Scientist: An isoleucine sits on a strand in the middle of this site, with a leucine and a glutamate nearby. The target is a Mop domain-containing protein from Bacteroidota, possibly just one domain of it: MNILNGKIVEIKQSGALLLVKIENNNTLFTSIIIEDSEQNKQLEIGKNVRFSFKETEVIISKTSELKISLQNQIHCKVTAIAIGELLAEIILNFNQQLITSLITANACNQLGLQVNDDVVALIKTNEINIRTND

The starting binder is a nanobody, numbered sequentially rather than by an antibody scheme: QVQLVESGGGLVQAGGSLRLSCAASGSITRIDRMGWYRQAPGKQRELVAAIRSSGLIAYADSVKGRFTISRDNAKNTVYLQMNSLKPGDTAVYYCNLLAETPDDPDEYWGQGTQVTVSS

Structure prediction before any mutation:
């Protein structure tokens, strides 16, 4: 599980859908959630929150500035790689914060990932969960 | 309820060594990642080293070859062996833990331990 801290800077609502933008050290993360819990009703601009996403939901691209529907595109540096039989575990650093990605060993090899590579971490908006710090 | 207890900080001459430790206690189901961050006065907190439950390790470039992180899973303890210390290593060192508890996965921080490297 990846867990980061941030501040809510934008909330837009359409029916039961909330689009929430969270600032983490000058980087914006976007989450789309369904307002179906009491916790989600406590979200407001200026609130400090924790947000999380699964390691299996972190996509890695060696190409920057992709024209792709993944809105969370985070510039990172590869700091560690472990390649197993089926899966590869990748530790990424951005602005002194760590993101871990789990991809297939084949994908890791096809990308030719190496330590110190500059990459983009891609995270779909619906894969980001938000928790209040209350 | 998770508590982190840091130890091993202090004053040391340049070129010397220190060993930091951090023991985690409380209701912990699994520890995903343990690590060390540091913050010098007026500077941003920065990563020093992290170790995942798999044993995969990440180091900051500034400490590679000088610092060694390790963990003891039986004791829920992380260590940082700091060799060839430089005045620029002077900072408050914070233990960091990413763990699952019976409630929710969360990130935990120690109170910090001062490391001072004199020239």
């Amino acid at each position: 599980m990846n867990i980061l801290n941030g501040k809510i800077v934008e909330i837009k609502q359409s029916g039961a859908l909330l689009l929430v933008k969270i600032e983490n050290n000058n980087t914006l993360f976007t989450s789309i959630i369904i307002e179906d819990s009491e916790q989600n009703k406590q979200l407001e601009i200026g609130k400090n929150v924790r947000f999380s996403f699964k390691e299996t939901e972190v996509i890695i691209s060696k190409t920057s500035e992709l024209k792709i529907s993944l809105q969370n595109q985070i510039h990172c540096k590869v700091t560690a790689i472990a390649i197993g039989e089926l899966l590869a575990e990748i530790i990424l650093n951005f602005n002194q914060q760590l993101i871990t990605s789990l991809i297939t060993a084949n994908a890791c090899n096809q990308l030719g990932l190496q330590v110190n590579d500059d990459v983009v971490a891609l995270i779909k908006t619906n894969e980001i969960n938000i928790r209040t710090n209350d | 309820q998770v508590q982190l207890v840091e130890s091993g900080g202090g004053l040391v001459q340049a070129g010397g060594s220190l060993r930091l430790s951090c023991a985690a206690s409380g209701s912990i189901t699994r520890i995903d990642r343990m690590g060390w961050y540091r913050q010098a006065p007026g500077k941003q907190r920065e990563l020093v080293a992290a170790i995942r439950s798999s044993g995969l390790i990440a180091y900051a470039d500034s400490v590679k070859g000088r610092f060694t992180i390790s963990r003891d899973n039986a004791k829920n303890t992380v260590y940082l062996q700091m060799n060839s210390l430089k005045p620029g290593d002077t900072a408050v060192y914070y233990c960091n833990l990413l763990a699952e508890t019976p409630d929710d996965p969360d990130e935990y921080w120690g109170q910090g331990t001062q490391v001072t490297v004199s020239s």

Colleague: All structures and outcomes here are computed, with no assay behind them. Each trial is compared with the reference, the best design up to that point.

Scientist: The first trial pairs A58V in CDR2 with P105H in CDR3. A58 rests on the target's I91, and P105 makes a backbone hydrogen bond to the target's R131. How does binding shift, if at all?

Colleague: It is predicted to shift upward, and both mutations enter the reference. V58 still meets I91, while H105 keeps the backbone bond and also touches the target's M1. The binder's D104 gains a salt bridge to the target's R50. Fuller packing may help, but neither mutation can be credited alone.

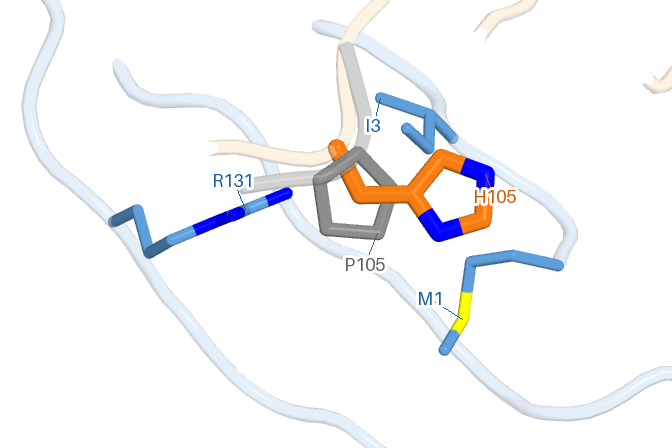
P105H beside the target's M1, I3 and R131, with the old side chain gray, the new one orange and target residues blue. These views use one predicted model apiece and draw its polar contacts as dashes; the text goes by what most predictions agree on, which may be fewer bonds.

Scientist: The binder's L98, in CDR3, lies against the target's I3. Does L98Q gain or lose affinity?

Colleague: It loses predicted affinity. Q98 trades I3 for a hydrogen bond to the target's M1 backbone. The binder's R33 also leaves the target's own L98, and the binder's L56 leaves I81. A polar amide seems a poor substitute for hydrophobic packing here.

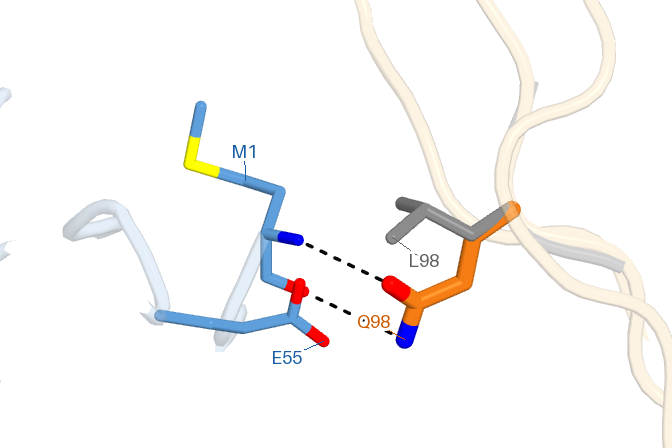
L98Q near the target's M1 and E55, with the old binder laid onto the new pose.

Scientist: D104 in CDR3 forms salt bridges with the target's R50 and R131. Is D104G likely to strengthen binding?

Colleague: No, it is probably neutral in the model, so the reference stands. Glycine makes no lasting contact, but the binder's D106 picks up a salt bridge to R131, which may compensate.

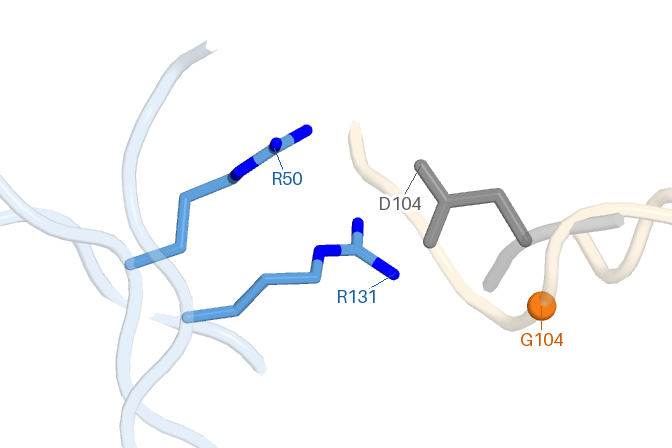
D104G with the target's R50 and R131.

Scientist: The binder's A50, in CDR2, only grazes the target's L98. Can A50W out-bind the reference?

Colleague: No, the prediction is a tie, and A50 stays. Tryptophan reaches the target's I91 and L98, but the binder's R33 and L47 lose that leucine, and L47 loses its backbone bond to the target's Q96. Elsewhere, the binder's D106 pairs with R131, and its D32 bonds to the M1 backbone while nearing the like-charged E55. Gains and losses appear to cancel.

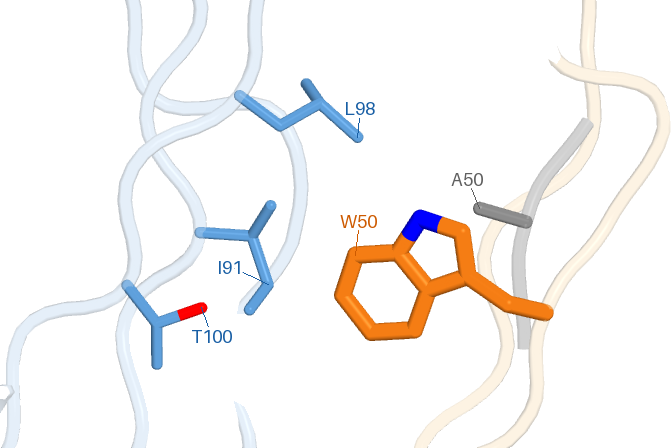
A50W with the target's I91, L98 and T100.

Scientist: Suppose the reference acquires D32T and L98F. D32, in CDR1, just brushes the target's M1, and the binder's L98 contacts I3. Which way would binding move?

Colleague: Far downward, by prediction. The variant has no reliable pose, so there are no new contacts to interpret. A rigid ring might crowd the spot beside I3, but I can't separate that from D32T.

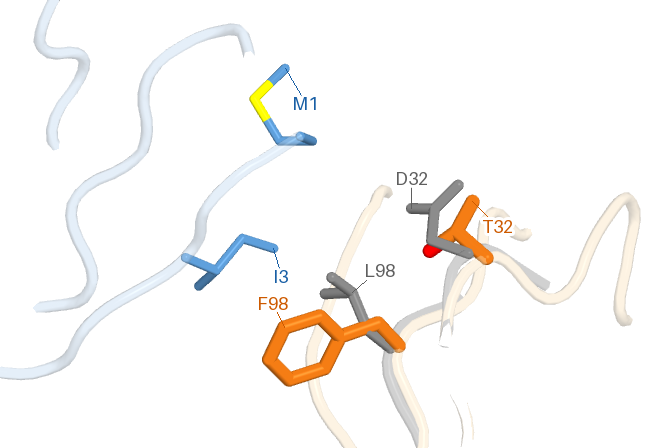
L98F and D32T near the target's M1 and I3, with the variant laid onto the earlier design's pose.

Scientist: How does binding shift with L98M alone, at that same contact with the target's I3?

Colleague: Downward in the model. Methionine still touches I3, while the binder's D104 loses its salt bridge to the target's R50 and D106 gains one to R131. I infer that leucine's branched shape matters as well as its hydrophobicity.

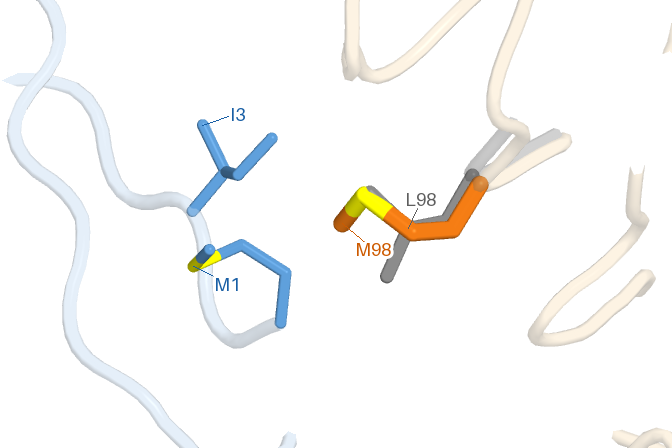
L98M with the target's M1 and I3.

Scientist: Back to the binder's A50 and its faint contact with the target's L98. Does A50V gain or lose affinity?

Colleague: It is computed to lose affinity. Valine hardly reaches that leucine either. The binder's R33 loses it, L47 loses its bond to Q96, and D106 packs less against the target's R50. Valine may disturb its neighbors without supplying the packing that tryptophan offers in return.

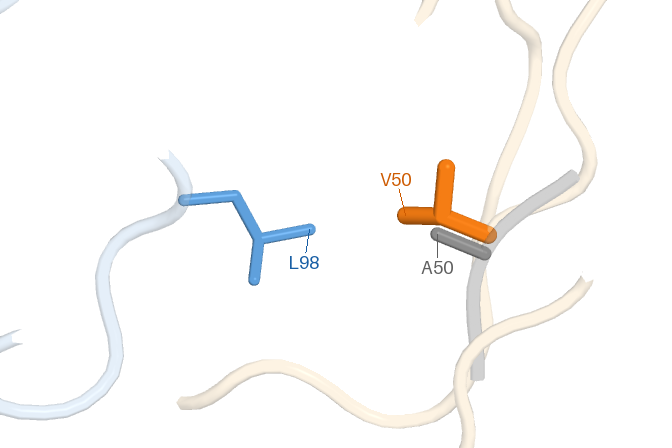
A50V beside the target's L98.

Scientist: The next trial combines D32N and L56M. D32 skims the target's M1, and L56, in CDR2, nestles among the target's A80, I81, A82, E89 and I91. Is stronger binding likely?

Colleague: No, the pair is predicted to weaken it. N32 has no steady partner, and M56 touches the same residues as leucine. The contacts don't explain the drop or tell us which mutation causes it.

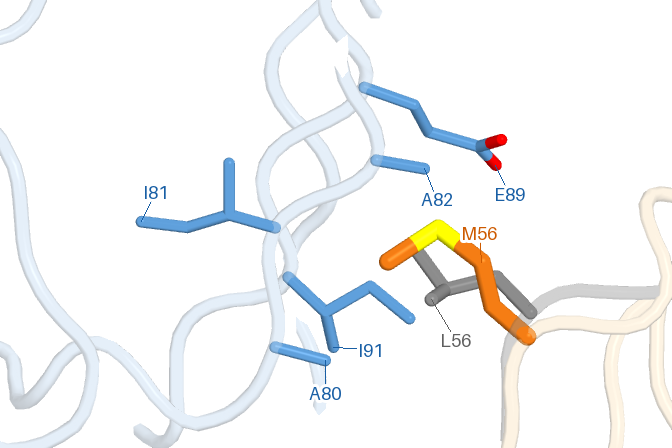
L56M among the target's A80, I81, A82, E89 and I91.

Scientist: S54 in CDR2 hydrogen bonds to the target's E89. Can S54L out-bind the reference?

Colleague: No, it falls far short in the prediction. Leucine makes no stable contact with the target. It cannot donate a side-chain hydrogen bond, so the likely cost is a carboxylate deprived of a polar partner.

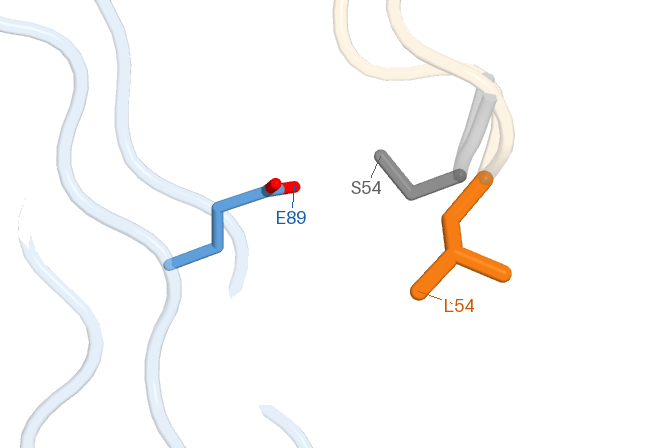
S54L beside the target's E89.

Scientist: Imagine the reference takes on R33V and D104Y. R33, in CDR1, leans on the target's L98, and D104 pairs with the target's R50 and R131. Where would binding go?

Colleague: The model sends it steeply downward. V33 is out of steady contact, Y104 rests on R131 without the salt bridges, and the binder's D106 pairs with R131. Since D104G is tolerated, lost charge at 104 is an unlikely explanation. Either the shorter residue at 33 or tyrosine's bulk could be responsible.

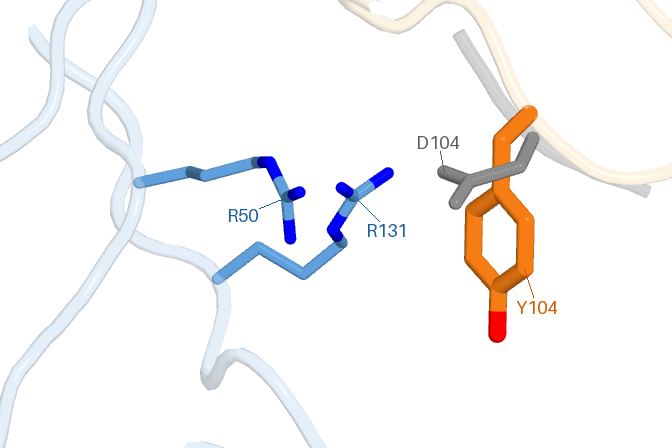
D104Y with the target's R50 and R131.

Scientist: What shift comes with S54H, again at the serine that bonds to the target's E89?

Colleague: A downward one is predicted. Histidine keeps a hydrogen bond to E89, but the binder's R52 loses its packing on the target's T100. Taken with leucine's larger drop, this suggests the position needs both a donor and a small side chain.

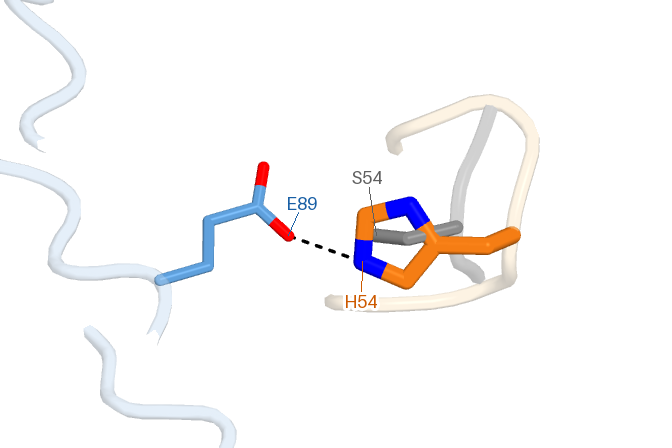
S54H beside the target's E89.

Scientist: Now A50G with D106E. A50 lightly touches the target's L98, while D106, in CDR3, lies against the target's R50 and forms a salt bridge with it. Is affinity gained or lost?

Colleague: A great deal of predicted affinity is lost, and no trustworthy pose emerges. Glycine could loosen the binder's strand, or the longer acid could fit poorly, but this trial can't distinguish them.

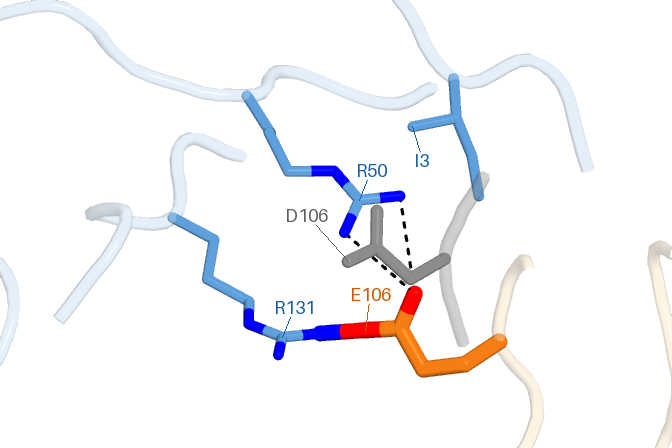
D106E with the target's I3, R50 and R131.

Scientist: D106Q changes that same partner of the target's R50. Is it likely to strengthen binding?

Colleague: Yes, the prediction is stronger, and Q106 joins the reference. Glutamine stays against R50 without the salt bridge, and the binder's H105 gains a backbone hydrogen bond to that arginine. With D104 already supplying a negative charge, a neutral neighbor may let the loop settle better.

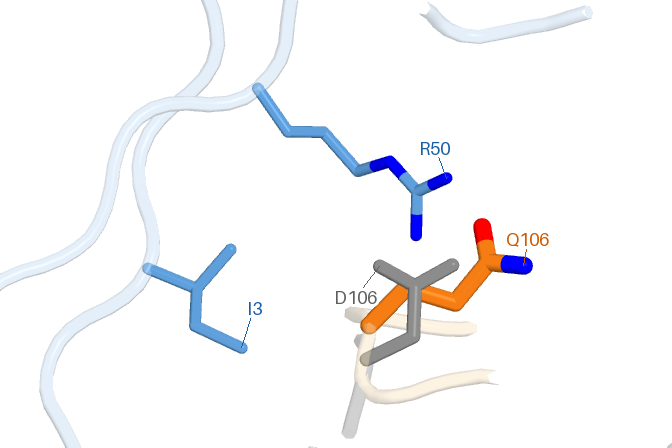
D106Q with the target's I3 and R50.

Scientist: D103, also in CDR3, makes a backbone hydrogen bond to the target's R131. Can D103G out-bind this reference?

Colleague: No, they tie in the model, and D103 stays. Glycine keeps the same bond, which presumably needs no side chain.

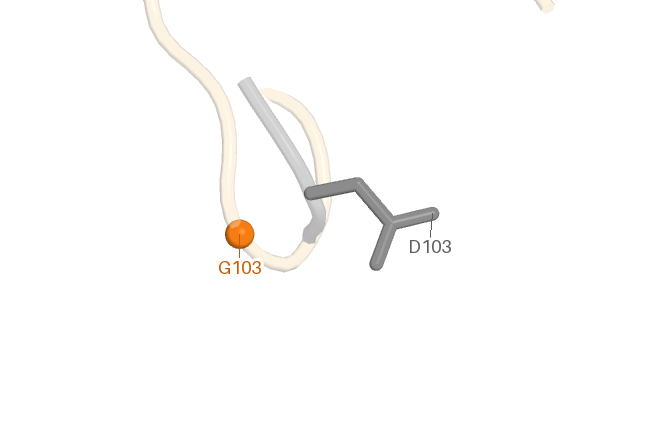
D103G, with no target residue close enough to be drawn.

Scientist: R52 in CDR2 forms salt bridges with the target's E55 and E89, presses against E89, I91 and T100, and hydrogen bonds to T100. If the reference acquires R52M, which way would binding move?

Colleague: Upward, by prediction, so M52 is carried forward. Methionine retains only the packing on I91. The contacts alone don't explain the gain. Burying a charge costs it its surrounding water, and arginine's salt bridges may not repay that cost beside a hydrophobic patch.

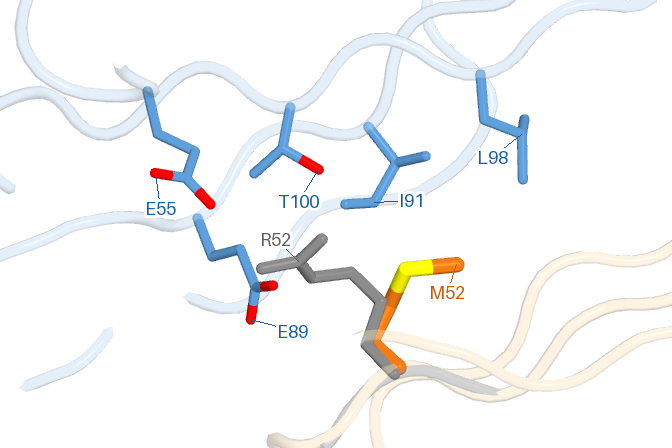
R52M with the target's E55, E89, I91, L98 and T100.

Scientist: Take A50Y with V58I. The binder's A50 scarcely meets the target's L98, and V58 sits on I91. How does binding shift?

Colleague: Predicted binding shifts downward, so the reference holds. Y50 packs against the target's L98 and I58 stays on I91. The binder's framework residues Y37 and L47 gain contact with the target's Q96, Y37 bonding to its backbone, but the binder's L56 loses E89. The combined bulk may nudge CDR2 out of place, though neither mutation is isolated.

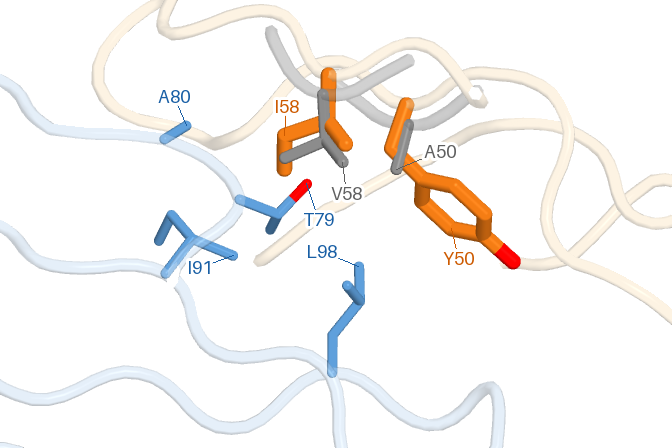
V58I and A50Y with the target's T79, A80, I91 and L98.

Scientist: Which design comes out best overall?

Colleague: The one carrying R52M, A58V, P105H and D106Q. It has a confident modelled interface and is predicted to bind far better than the start: QVQLVESGGGLVQAGGSLRLSCAASGSITRIDRMGWYRQAPGKQRELVAAIMSSGLIVYADSVKGRFTISRDNAKNTVYLQMNSLKPGDTAVYYCNLLAETPDDHQEYWGQGTQVTVSS

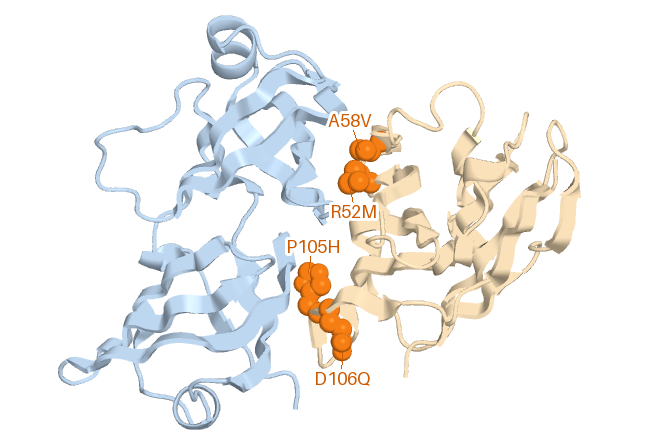
The whole final complex, with the target pale blue, the binder pale orange and the side chains that differ from the start as orange spheres.

Scientist: So what does this target want from a binder?

Colleague: The predictions favor moderately sized hydrophobic side chains around the target's I91, supplied by the binder's M52, L56 and V58, and a small hydrogen bond donor, S54, facing E89. The binder's R33 and framework L47 cover the target's L98, with E46 and the L47 backbone meeting Q96.

In CDR3, they favor leucine at 98 against the target's I3, and a neutral glutamine at 106 against the target's R50. H105 touches the target's M1 and I3 and bonds to R50 through its backbone, although its benefit is never separated from V58's. The acids at 103 and 104 each appear dispensable.

They argue against larger residues at the binder's 54 and against replacing its L98, and nothing tried at its position 50 improves on alanine. Salt bridges deserve no automatic protection either, since predicted binding improves when those at 52 and 106 are given up.